# Shaping a nanobody against a bacterial YjgF-family protein

A methionine on a target loop, contacted by several binder side chains at once, is the landmark of this site. The target is a bacterial YjgF-family protein, a putative translation initiation inhibitor or endoribonuclease L-PSP, and the binder is a 115-residue nanobody.

Target: MNKLISSGSSFEEKLGYSRAVIRGDWAFVSGVTGYDYNTMDMPNNIAQQASNCFKTIQTSLNEGGFSLSNTVRVQYTLTNPDLVDEIAPVLKKYMGNIKPAATMIIASMIKPEMLIEIEITALKN

Starting nanobody: QLQLVESGGGLVQAGGSMRLSCAASRNVYYYIVGWHRQAPGKQRELVAKIREDSTSYADSVKGRFTISRDNTKNTVYLQMNSLKVEDTAVYYCAALETSFGGLYWGQGTQVTVSS

Backbone model:
């Protein structure tokens, strides 16, 4: 049976998705963009957006009984290849000891202020 | 696309009160709705926000400012009491959908507090 984690967004109802889905030992976290929900802001800096993505993902995983250390798969979607070096220290900070299987692609986001979107899959030990 | 229109700004003497209104083009009950301000030469800062029935405030305005809303009018208010010269700023209404949603801004309304 799937446990559904919600962020409370109206987009979940409108588009038919969950913040995360827990099934057995697996967690599937939907793509997360870099909004800071405490300050209600989207940083101009992609590194700060990436950090915010991981913080939001960590909150969602913790609600499902997981942690970032359970990550086995990650996808990074960026809008501009020139920004890859800028996020590298952040990716190292959060994933450097975990070393999940990874995909990185360049694509447009649904809003122009969104420079990066991160999604992860986690498996309990 | 969500539209936000601020009103209620203007000139007020220190110690006075003012209420700002943010009219939304549709229901924003499930958004995080907040008021930001930006003084000349300063970074924009969040002063108050509301999500469903939960509110929070910046330390600089606690006890003086109150955020509230009227869902029948799709309007969020900022009641500002005991105004100080340092409250002088352009005040912006913002609404943020969590998850894939976006951040929407109003045009801003000037608040000037004279000594």
């Amino acid at each position: 049976m799937n446990k559904l984690i919600s962020s409370g967004s109206s987009f979940e109802e409108k588009l038919g998705y969950s913040r995360a889905v827990i099934r057995g030992d697996w967690a599937f976290v939907s793509g997360v963009t870099g909004y800071d929900y405490n300050t209600m802001d989207m940083p101009n800096n992609i590194a700060q957006q990436a950090s915010n993505c991981f913080k939001t993902i960590q909150t969602s995983l913790n609600e499902g009984g997981f942690s970032l250390s359970n990550t086995v798969r990650v996808q990074y979607t960026l809008t501009n290849p020139d920004l890859v070096d800028e996020i590298a220290p952040v990716l190292k900070k959060y994933m450097g000891n975990i070393k999940p299987a990874a995909t990185m692609i360049i694509a447009s986001m649904i809003k122009p202020e969104m420079l990066i979107e991160i999604e992860i899959t986690a498996l309990k030990n | 696309q969500l539209q936000l229109v601020e009103s209620g700004g203007g000139l007020v003497q220190a110690g006075g009160s003012m209420r700002l209104s943010c009219a939304a083009s549709r229901n924003v009950y499930y958004y995080i709705v907040g008021w930001h301000r930006q003084a000349p030469g300063k970074q924009r800062e969040l002063v108050a926000k509301i999500r469903e029935d939960s509110t929070s405030y910046a330390d600089s305005v606690k006890g003086r400012f109150t955020i509230s809303r009227d869902n029948t009018k799709n309007t969020v208010y900022l009641q500002m009491n005991s105004l100080k010269v340092e409250d002088t700023a352009v005040y912006y209404c913002a609404a943020l959908e969590t998850s894939f949603g976006g951040l929407y801004w109003g045009q801003g309304t000037q608040v000037t507090v004279s000594s």

All structures and binding outcomes here are computer predictions, not measurements. Numbering is sequential along each chain, and every trial mutates the best design so far.

## CDR3 and CDR2 along the target's loops

Q: Binder Ser99, in CDR3, hydrogen-bonds to and rests against target Tyr17. Is p.Ser99Glu harmful or helpful to the complex?

A: Helpful, by prediction, and it is kept. Glu99 retains the Tyr17 contacts and adds a salt bridge to target Arg19, hydrogen bonds to Ser7 and Tyr37, and packing against Ser7 and Ser9. These probably outweigh the like charge of nearby target Glu12.

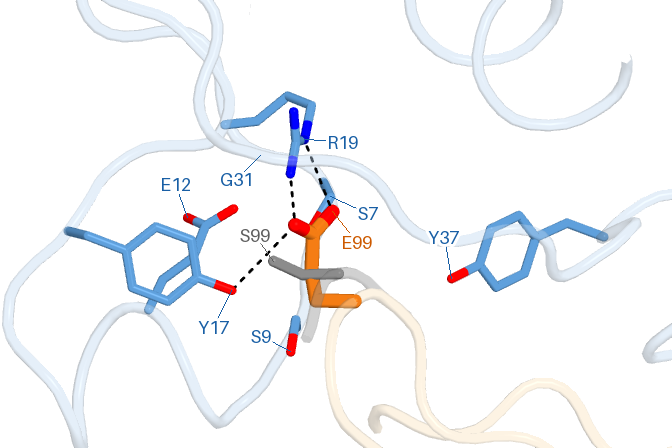
p.Ser99Glu, with the old side chain gray, the new one orange, and target residues including Tyr17 and Arg19 blue. Throughout, dashed lines are the polar contacts of just the one model drawn; the discussion ignores those that don't recur across predictions.

Q: Binder Arg51, in CDR2, hydrogen-bonds to the target's Ser7 backbone, while Gly102, in CDR3, grazes target Tyr35, Lys111 and Glu113. Might p.Arg51His/p.Gly102Trp make a weaker binder?

A: Yes, a far weaker one is predicted, and the pair is dropped. No reliable bound arrangement emerges, so contacts cannot show which mutation is responsible.

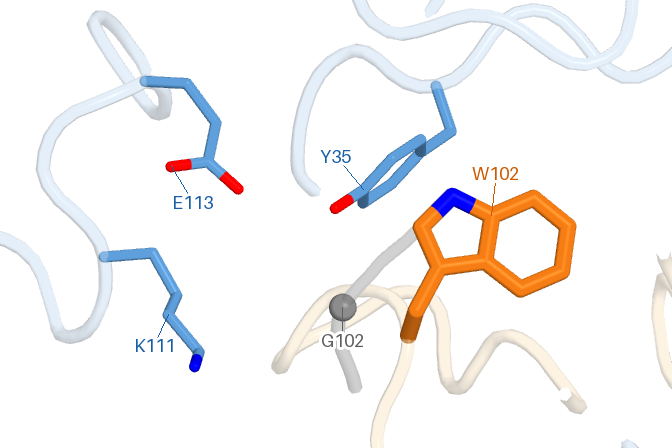
p.Gly102Trp beside target Tyr35, Lys111 and Glu113.

Q: In CDR3, Ala94 only brushes target Met40, while Thr98 lies against target Tyr37 and bonds through its backbone to Ser9. Would p.Ala94Val/p.Thr98Leu help or hurt the interaction?

A: Help, as modelled, and both join Glu99 in the best design so far. Val94 packs against target Met40, and Leu98 keeps the old contacts while also resting on Ser9. Either larger nonpolar side chain may be filling spare room.

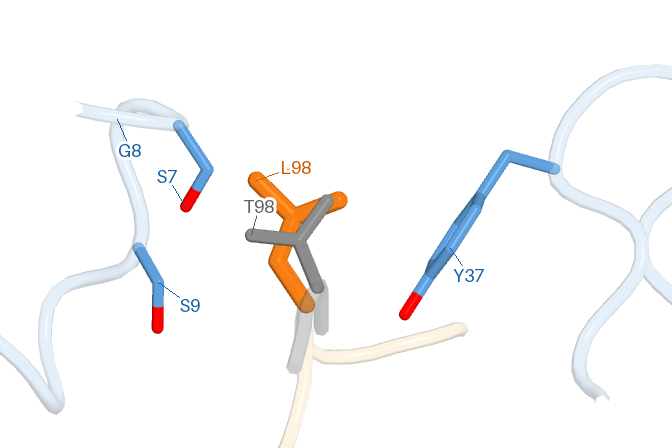
p.Thr98Leu with target Ser7, Gly8, Ser9 and Tyr37.

## CDR1 and the far end of CDR3

Q: Binder Ile32, in CDR1, sits against target Tyr37 and Met40, and Tyr104, in CDR3, hydrogen-bonds to target Lys111. Would p.Ile32Thr/p.Tyr104Arg likely compromise the binder's hold?

A: Yes, the predicted hold is much weaker, so neither is kept. Thr32 reaches target Met40 but loses Tyr37, and Arg104 replaces the hydrogen bond with a positive charge beside Lys111. Lost packing and repulsion could both contribute.

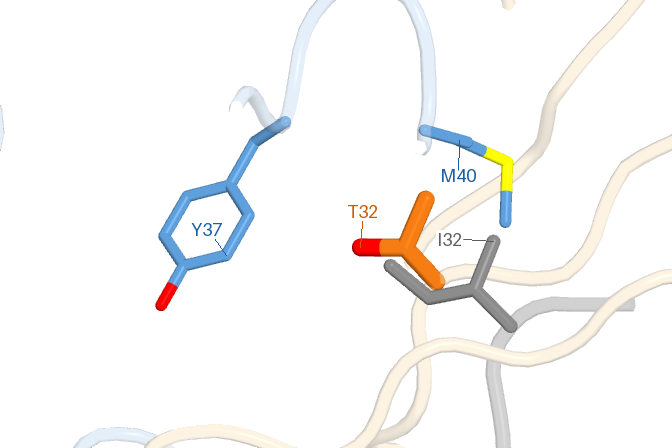
p.Ile32Thr beside target Tyr37 and Met40.

Q: Binder Ile32 covers target Tyr37 and Met40, while binder Gly102 skims target Tyr35, Lys111 and Glu113. What happens to affinity with p.Ile32Thr/p.Gly102Asn?

A: Predicted affinity falls steeply, and the pair is discarded, with no dependable structure to explain why. Thr32 is suspect after two setbacks, but neither isolates it.

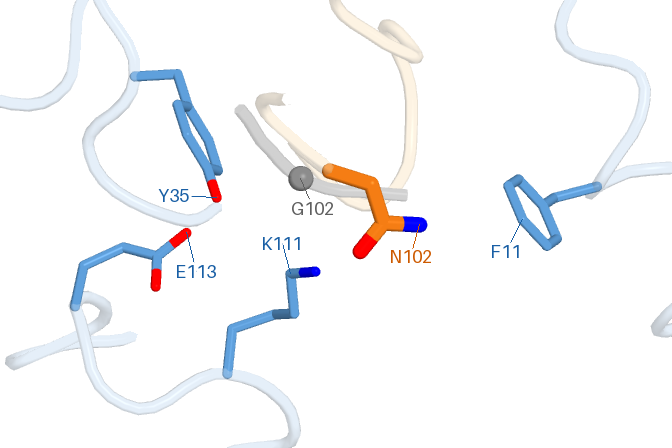
p.Gly102Asn near target Phe11, Tyr35, Lys111 and Glu113.

## Around target Arg19 and Met40

Q: Binder Glu99 pairs with target Arg19 and hydrogen-bonds to Ser7, Tyr17 and Tyr37. Is the reversion p.Glu99Ser harmful or helpful?

A: Harmful in the model, so Glu99 stays. Serine keeps only the contacts with target Tyr17. Binder Glu97 and Leu98 gain contacts, but these apparently cannot replace the acid's network.

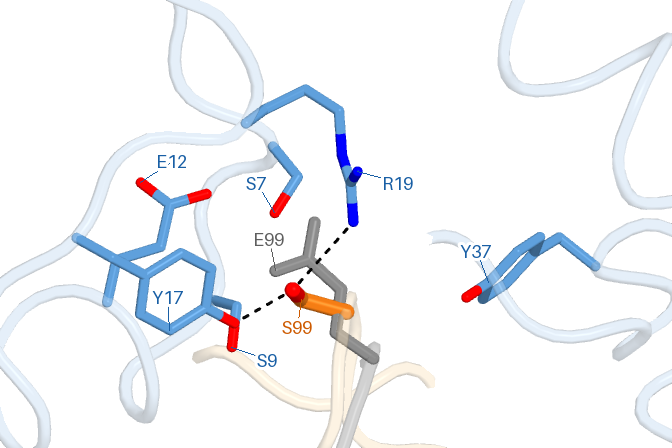
p.Glu99Ser among target Ser7, Tyr17, Arg19 and Tyr37.

Q: Binder Gly34, in CDR1, scarcely reaches target Met40. Could you say whether p.Gly34Leu weakens binding?

A: Yes, predicted binding is far weaker, and glycine stays. The variant cannot be placed reliably on the target, but there may simply be no room for leucine here.

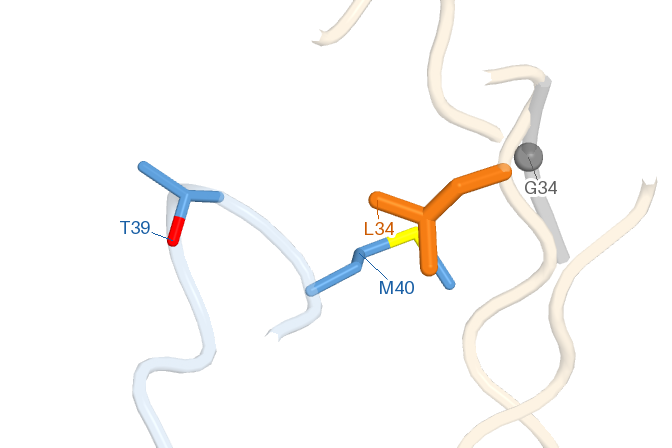
p.Gly34Leu laid onto the earlier design's pose, beside target Thr39 and Met40.

Q: Binder Arg51 bonds to the target's Ser7 backbone, and binder Glu99 pairs with target Arg19. Would p.Arg51Gln/p.Glu99Lys help or hurt?

A: Hurt, by prediction, and both are dropped. Gln51 hardly meets target Ser7. Lys99 rests on target Tyr17 and finds a salt bridge to Glu117, but loses the Arg19 pairing and glutamate's hydrogen bonds. The new bridge seems insufficient to cover the combined losses.

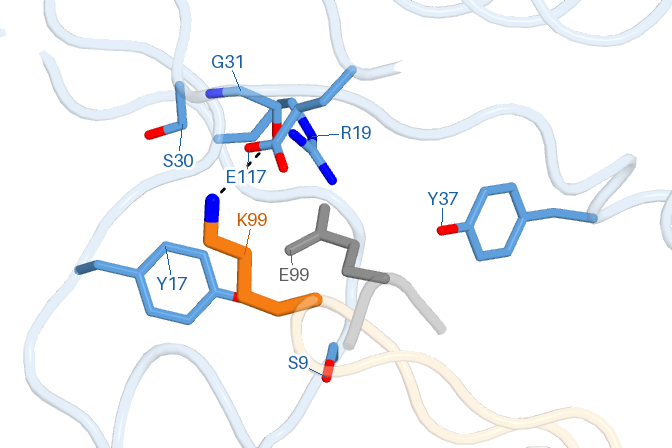
p.Glu99Lys with target Tyr17, Arg19 and Glu117.

Q: Binder Lys49, in CDR2, hydrogen-bonds to the target backbone at Tyr37 and Asn38 and lies along Met40, which CDR3's Ala95 just grazes. Would p.Lys49Thr/p.Ala95Ile likely compromise the hold?

A: Yes, severely in the model, so neither is kept. Thr49 still contacts target Met40 but loses the backbone bonds, probably because it is too short, and Ile95 adds no packing. Binder His36 and Arg51 also lose bonds to the target backbone, suggesting a wider shift.

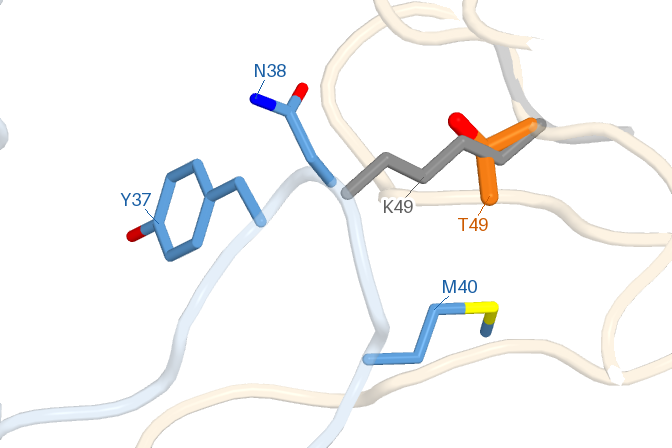
p.Lys49Thr, with the old binder laid onto the new pose, near target Tyr37, Asn38 and Met40.

Q: Binder Glu99 sits near target Glu12 while bridging to Arg19. What happens to affinity when p.Glu99Arg is introduced?

A: Computed affinity drops sharply, and Glu99 remains. Arg99 merely leans on target Glu12, abandoning the polar network, and binder Leu98 loses target Ser9. A long, positive side chain probably fits poorly beside Arg19.

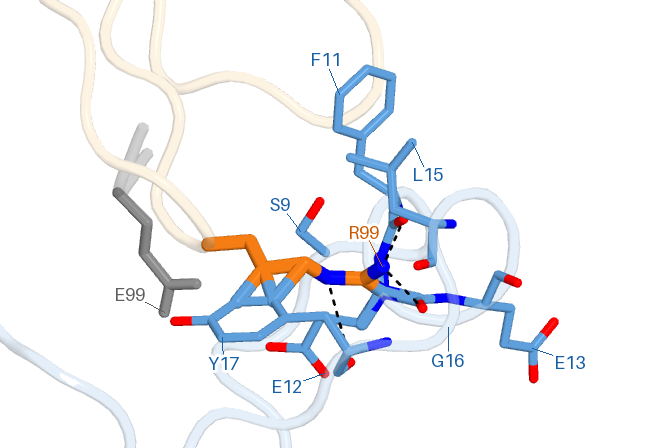
p.Glu99Arg near target Ser9, Glu12 and Tyr17.

## The surface at target Tyr35 and Tyr37

Q: In CDR3, Leu96 nestles against target Tyr35, Tyr37 and Met40, and Leu103 against target Tyr35 and Asp41. Is p.Leu96Ile/p.Leu103Glu harmful or helpful?

A: Very harmful, by prediction, and both leucines stay. No trustworthy arrangement emerges, so altered branching at binder position 96 and repulsion from target Asp41 are only possible explanations.

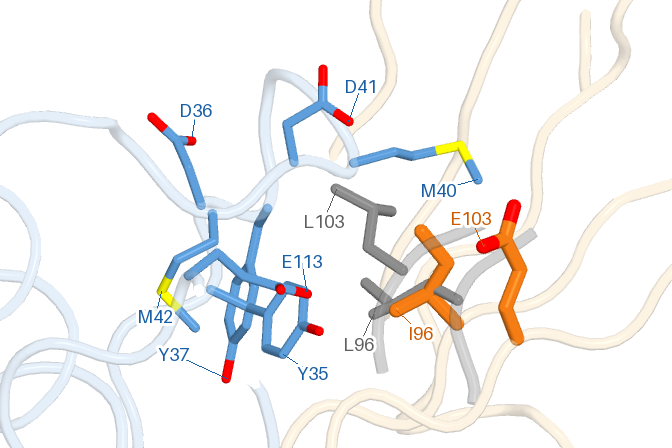
p.Leu96Ile/p.Leu103Glu with target Tyr35, Tyr37, Met40 and Asp41.

Q: Binder Leu98 contacts target Ser9 and Tyr37, next to the bridge from binder Glu99 to target Arg19. Might p.Leu98Phe/p.Glu99Phe make a weaker binder?

A: Yes, weaker as modelled, and the pair is dropped. Phe98 meets target Ser7 and Tyr37 but loses Ser9. Phe99 lies against target Arg19 and bonds through its backbone to Thr33 and Tyr37. A ring cannot form the salt bridge, which may explain part of the decline.

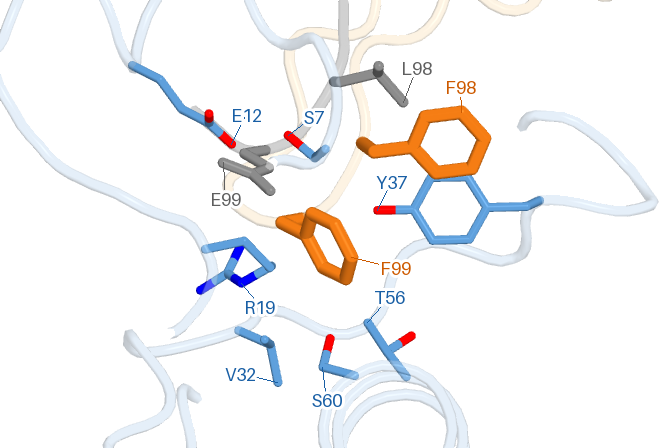
p.Leu98Phe/p.Glu99Phe near target Ser7, Arg19 and Tyr37.

Q: Binder Leu96 touches target Tyr35, Tyr37 and Met40, and binder Leu98 touches target Ser9 and Tyr37. Would p.Leu96Trp/p.Leu98Met help or hurt?

A: Neither, really, in the prediction, so the leucines remain. Trp96 keeps both target tyrosines but gives up Met40, which binder Leu103 picks up. Met98 packs much as leucine does, though without the backbone bond. The nonpolar contact seems largely redistributed.

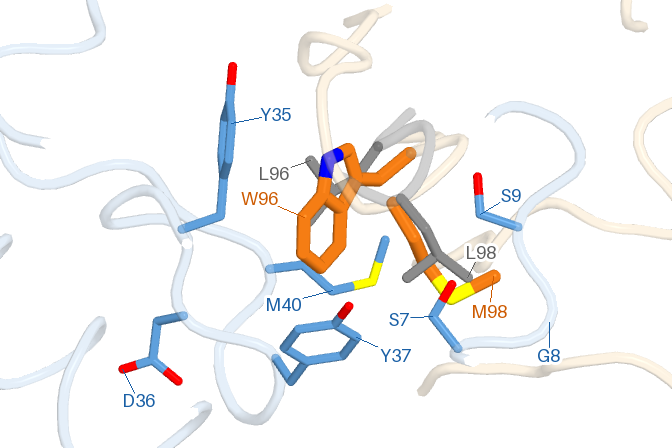
p.Leu96Trp/p.Leu98Met with target Ser9, Tyr35, Tyr37 and Met40.

## Polar contacts near target Ser7

Q: Binder Arg51 hydrogen-bonds to the target's Ser7 backbone. Would p.Arg51Tyr likely compromise the hold?

A: Unlikely; the predicted hold is about the same, and Arg51 stays. Tyr51 only skims target Ser7 and Gly8, while binder Tyr30 gains contact with target Ser10. The lost bond appears dispensable or easily offset.

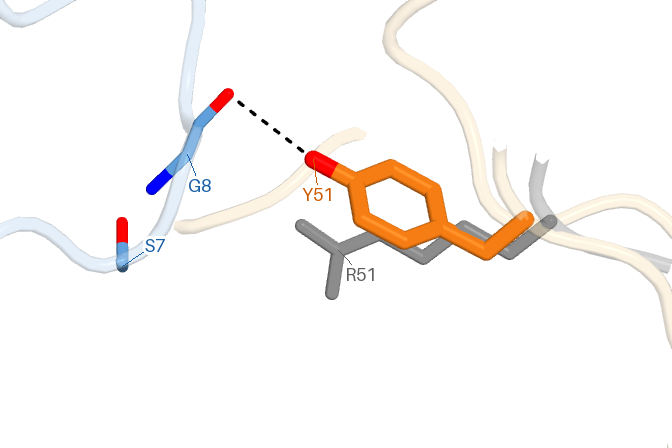
p.Arg51Tyr beside target Ser7 and Gly8.

Q: Binder Glu99 links target Arg19, Ser7, Tyr17 and Tyr37. What happens to affinity with p.Glu99Asp?

A: Predicted affinity holds steady, and Glu99 is retained. Aspartate reproduces the salt bridge, hydrogen bonds and packing, suggesting that the carboxylate matters more than its exact reach.

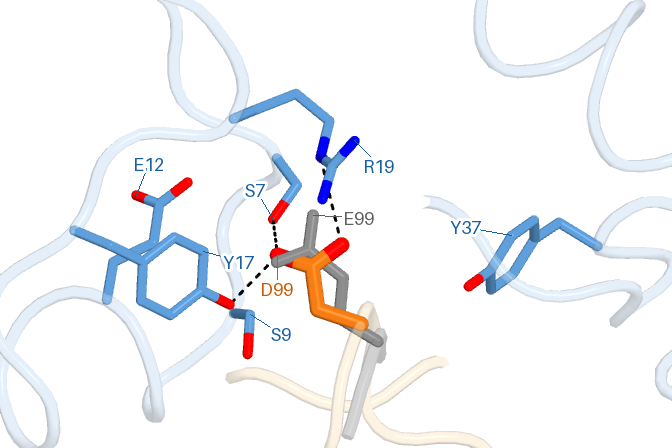
p.Glu99Asp among target Ser7, Tyr17, Arg19 and Tyr37.

## The CDR3 backbone and the CDR1 face

Q: The backbone of binder Gly101, in CDR3, hydrogen-bonds to target Lys111. Is p.Gly101Ile harmful or helpful?

A: Strongly harmful, as computed, and glycine stays. There is no reliable complex to inspect, but the loop may need glycine's flexibility or small size.

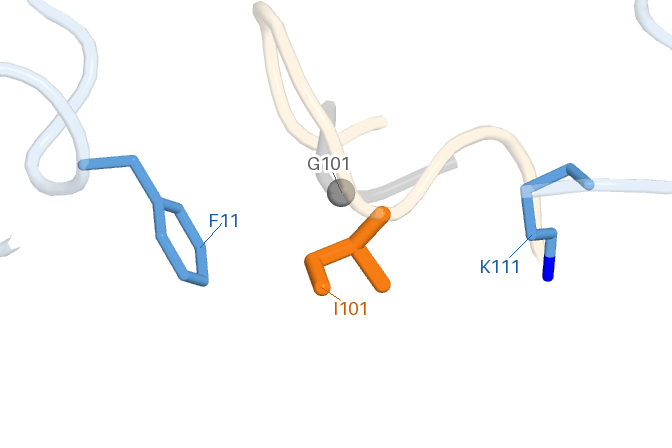
p.Gly101Ile near target Phe11 and Lys111.

Q: In CDR1, Tyr31 has no consistent target contact, while Ile32 rests on target Tyr37 and Met40. Could you say whether p.Tyr31Ala/p.Ile32Phe makes a weaker binder?

A: Not weaker; it is predicted to be stronger, and both mutations are kept. Ala31 likewise has no consistent contact, and Phe32 meets the same partners as isoleucine. Its ring may cover the tyrosine and methionine better, but the contacts do not settle the cause or which mutation deserves credit.

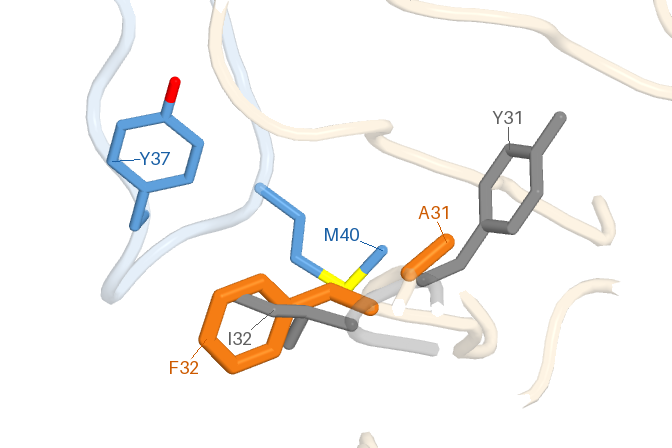
p.Tyr31Ala/p.Ile32Phe with target Tyr37 and Met40.

## The whole interface

The best design overall carries p.Tyr31Ala/p.Ile32Phe/p.Ala94Val/p.Thr98Leu/p.Ser99Glu. It is predicted to bind far better than the start, with moderate confidence in the modelled interface.

Final nanobody: QLQLVESGGGLVQAGGSMRLSCAASRNVYYAFVGWHRQAPGKQRELVAKIREDSTSYADSVKGRFTISRDNTKNTVYLQMNSLKVEDTAVYYCVALELEFGGLYWGQGTQVTVSS

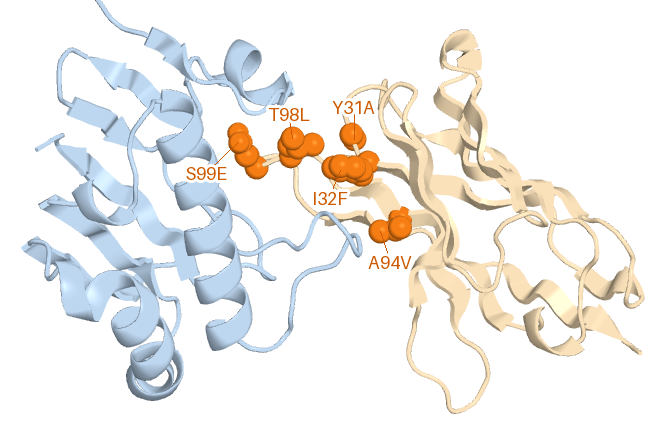
The final complex, with the target pale blue, the binder pale orange and side chains that differ from the start as orange spheres.

The predictions favor an acid, glutamate or aspartate, at binder position 99, facing target Arg19 and Tyr17. They also favor nonpolar cover over target Tyr37 and Met40, supplied by binder Phe32, Val94, Leu96 and Leu98, with some latitude at 96 and 98. Binder His36 and Lys49 bond to that loop's backbone, and binder Tyr104 to target Lys111, though none is tested alone. Binder position 51 accepts arginine or tyrosine.

On the binder, they argue against a positive or uncharged residue at 99 and against bulk in place of Gly34 or Gly101. Less certainly, since these mutations come in pairs, they discourage threonine at 32 or 49, replacing Gly102, and placing like charges beside target Asp41 or Lys111.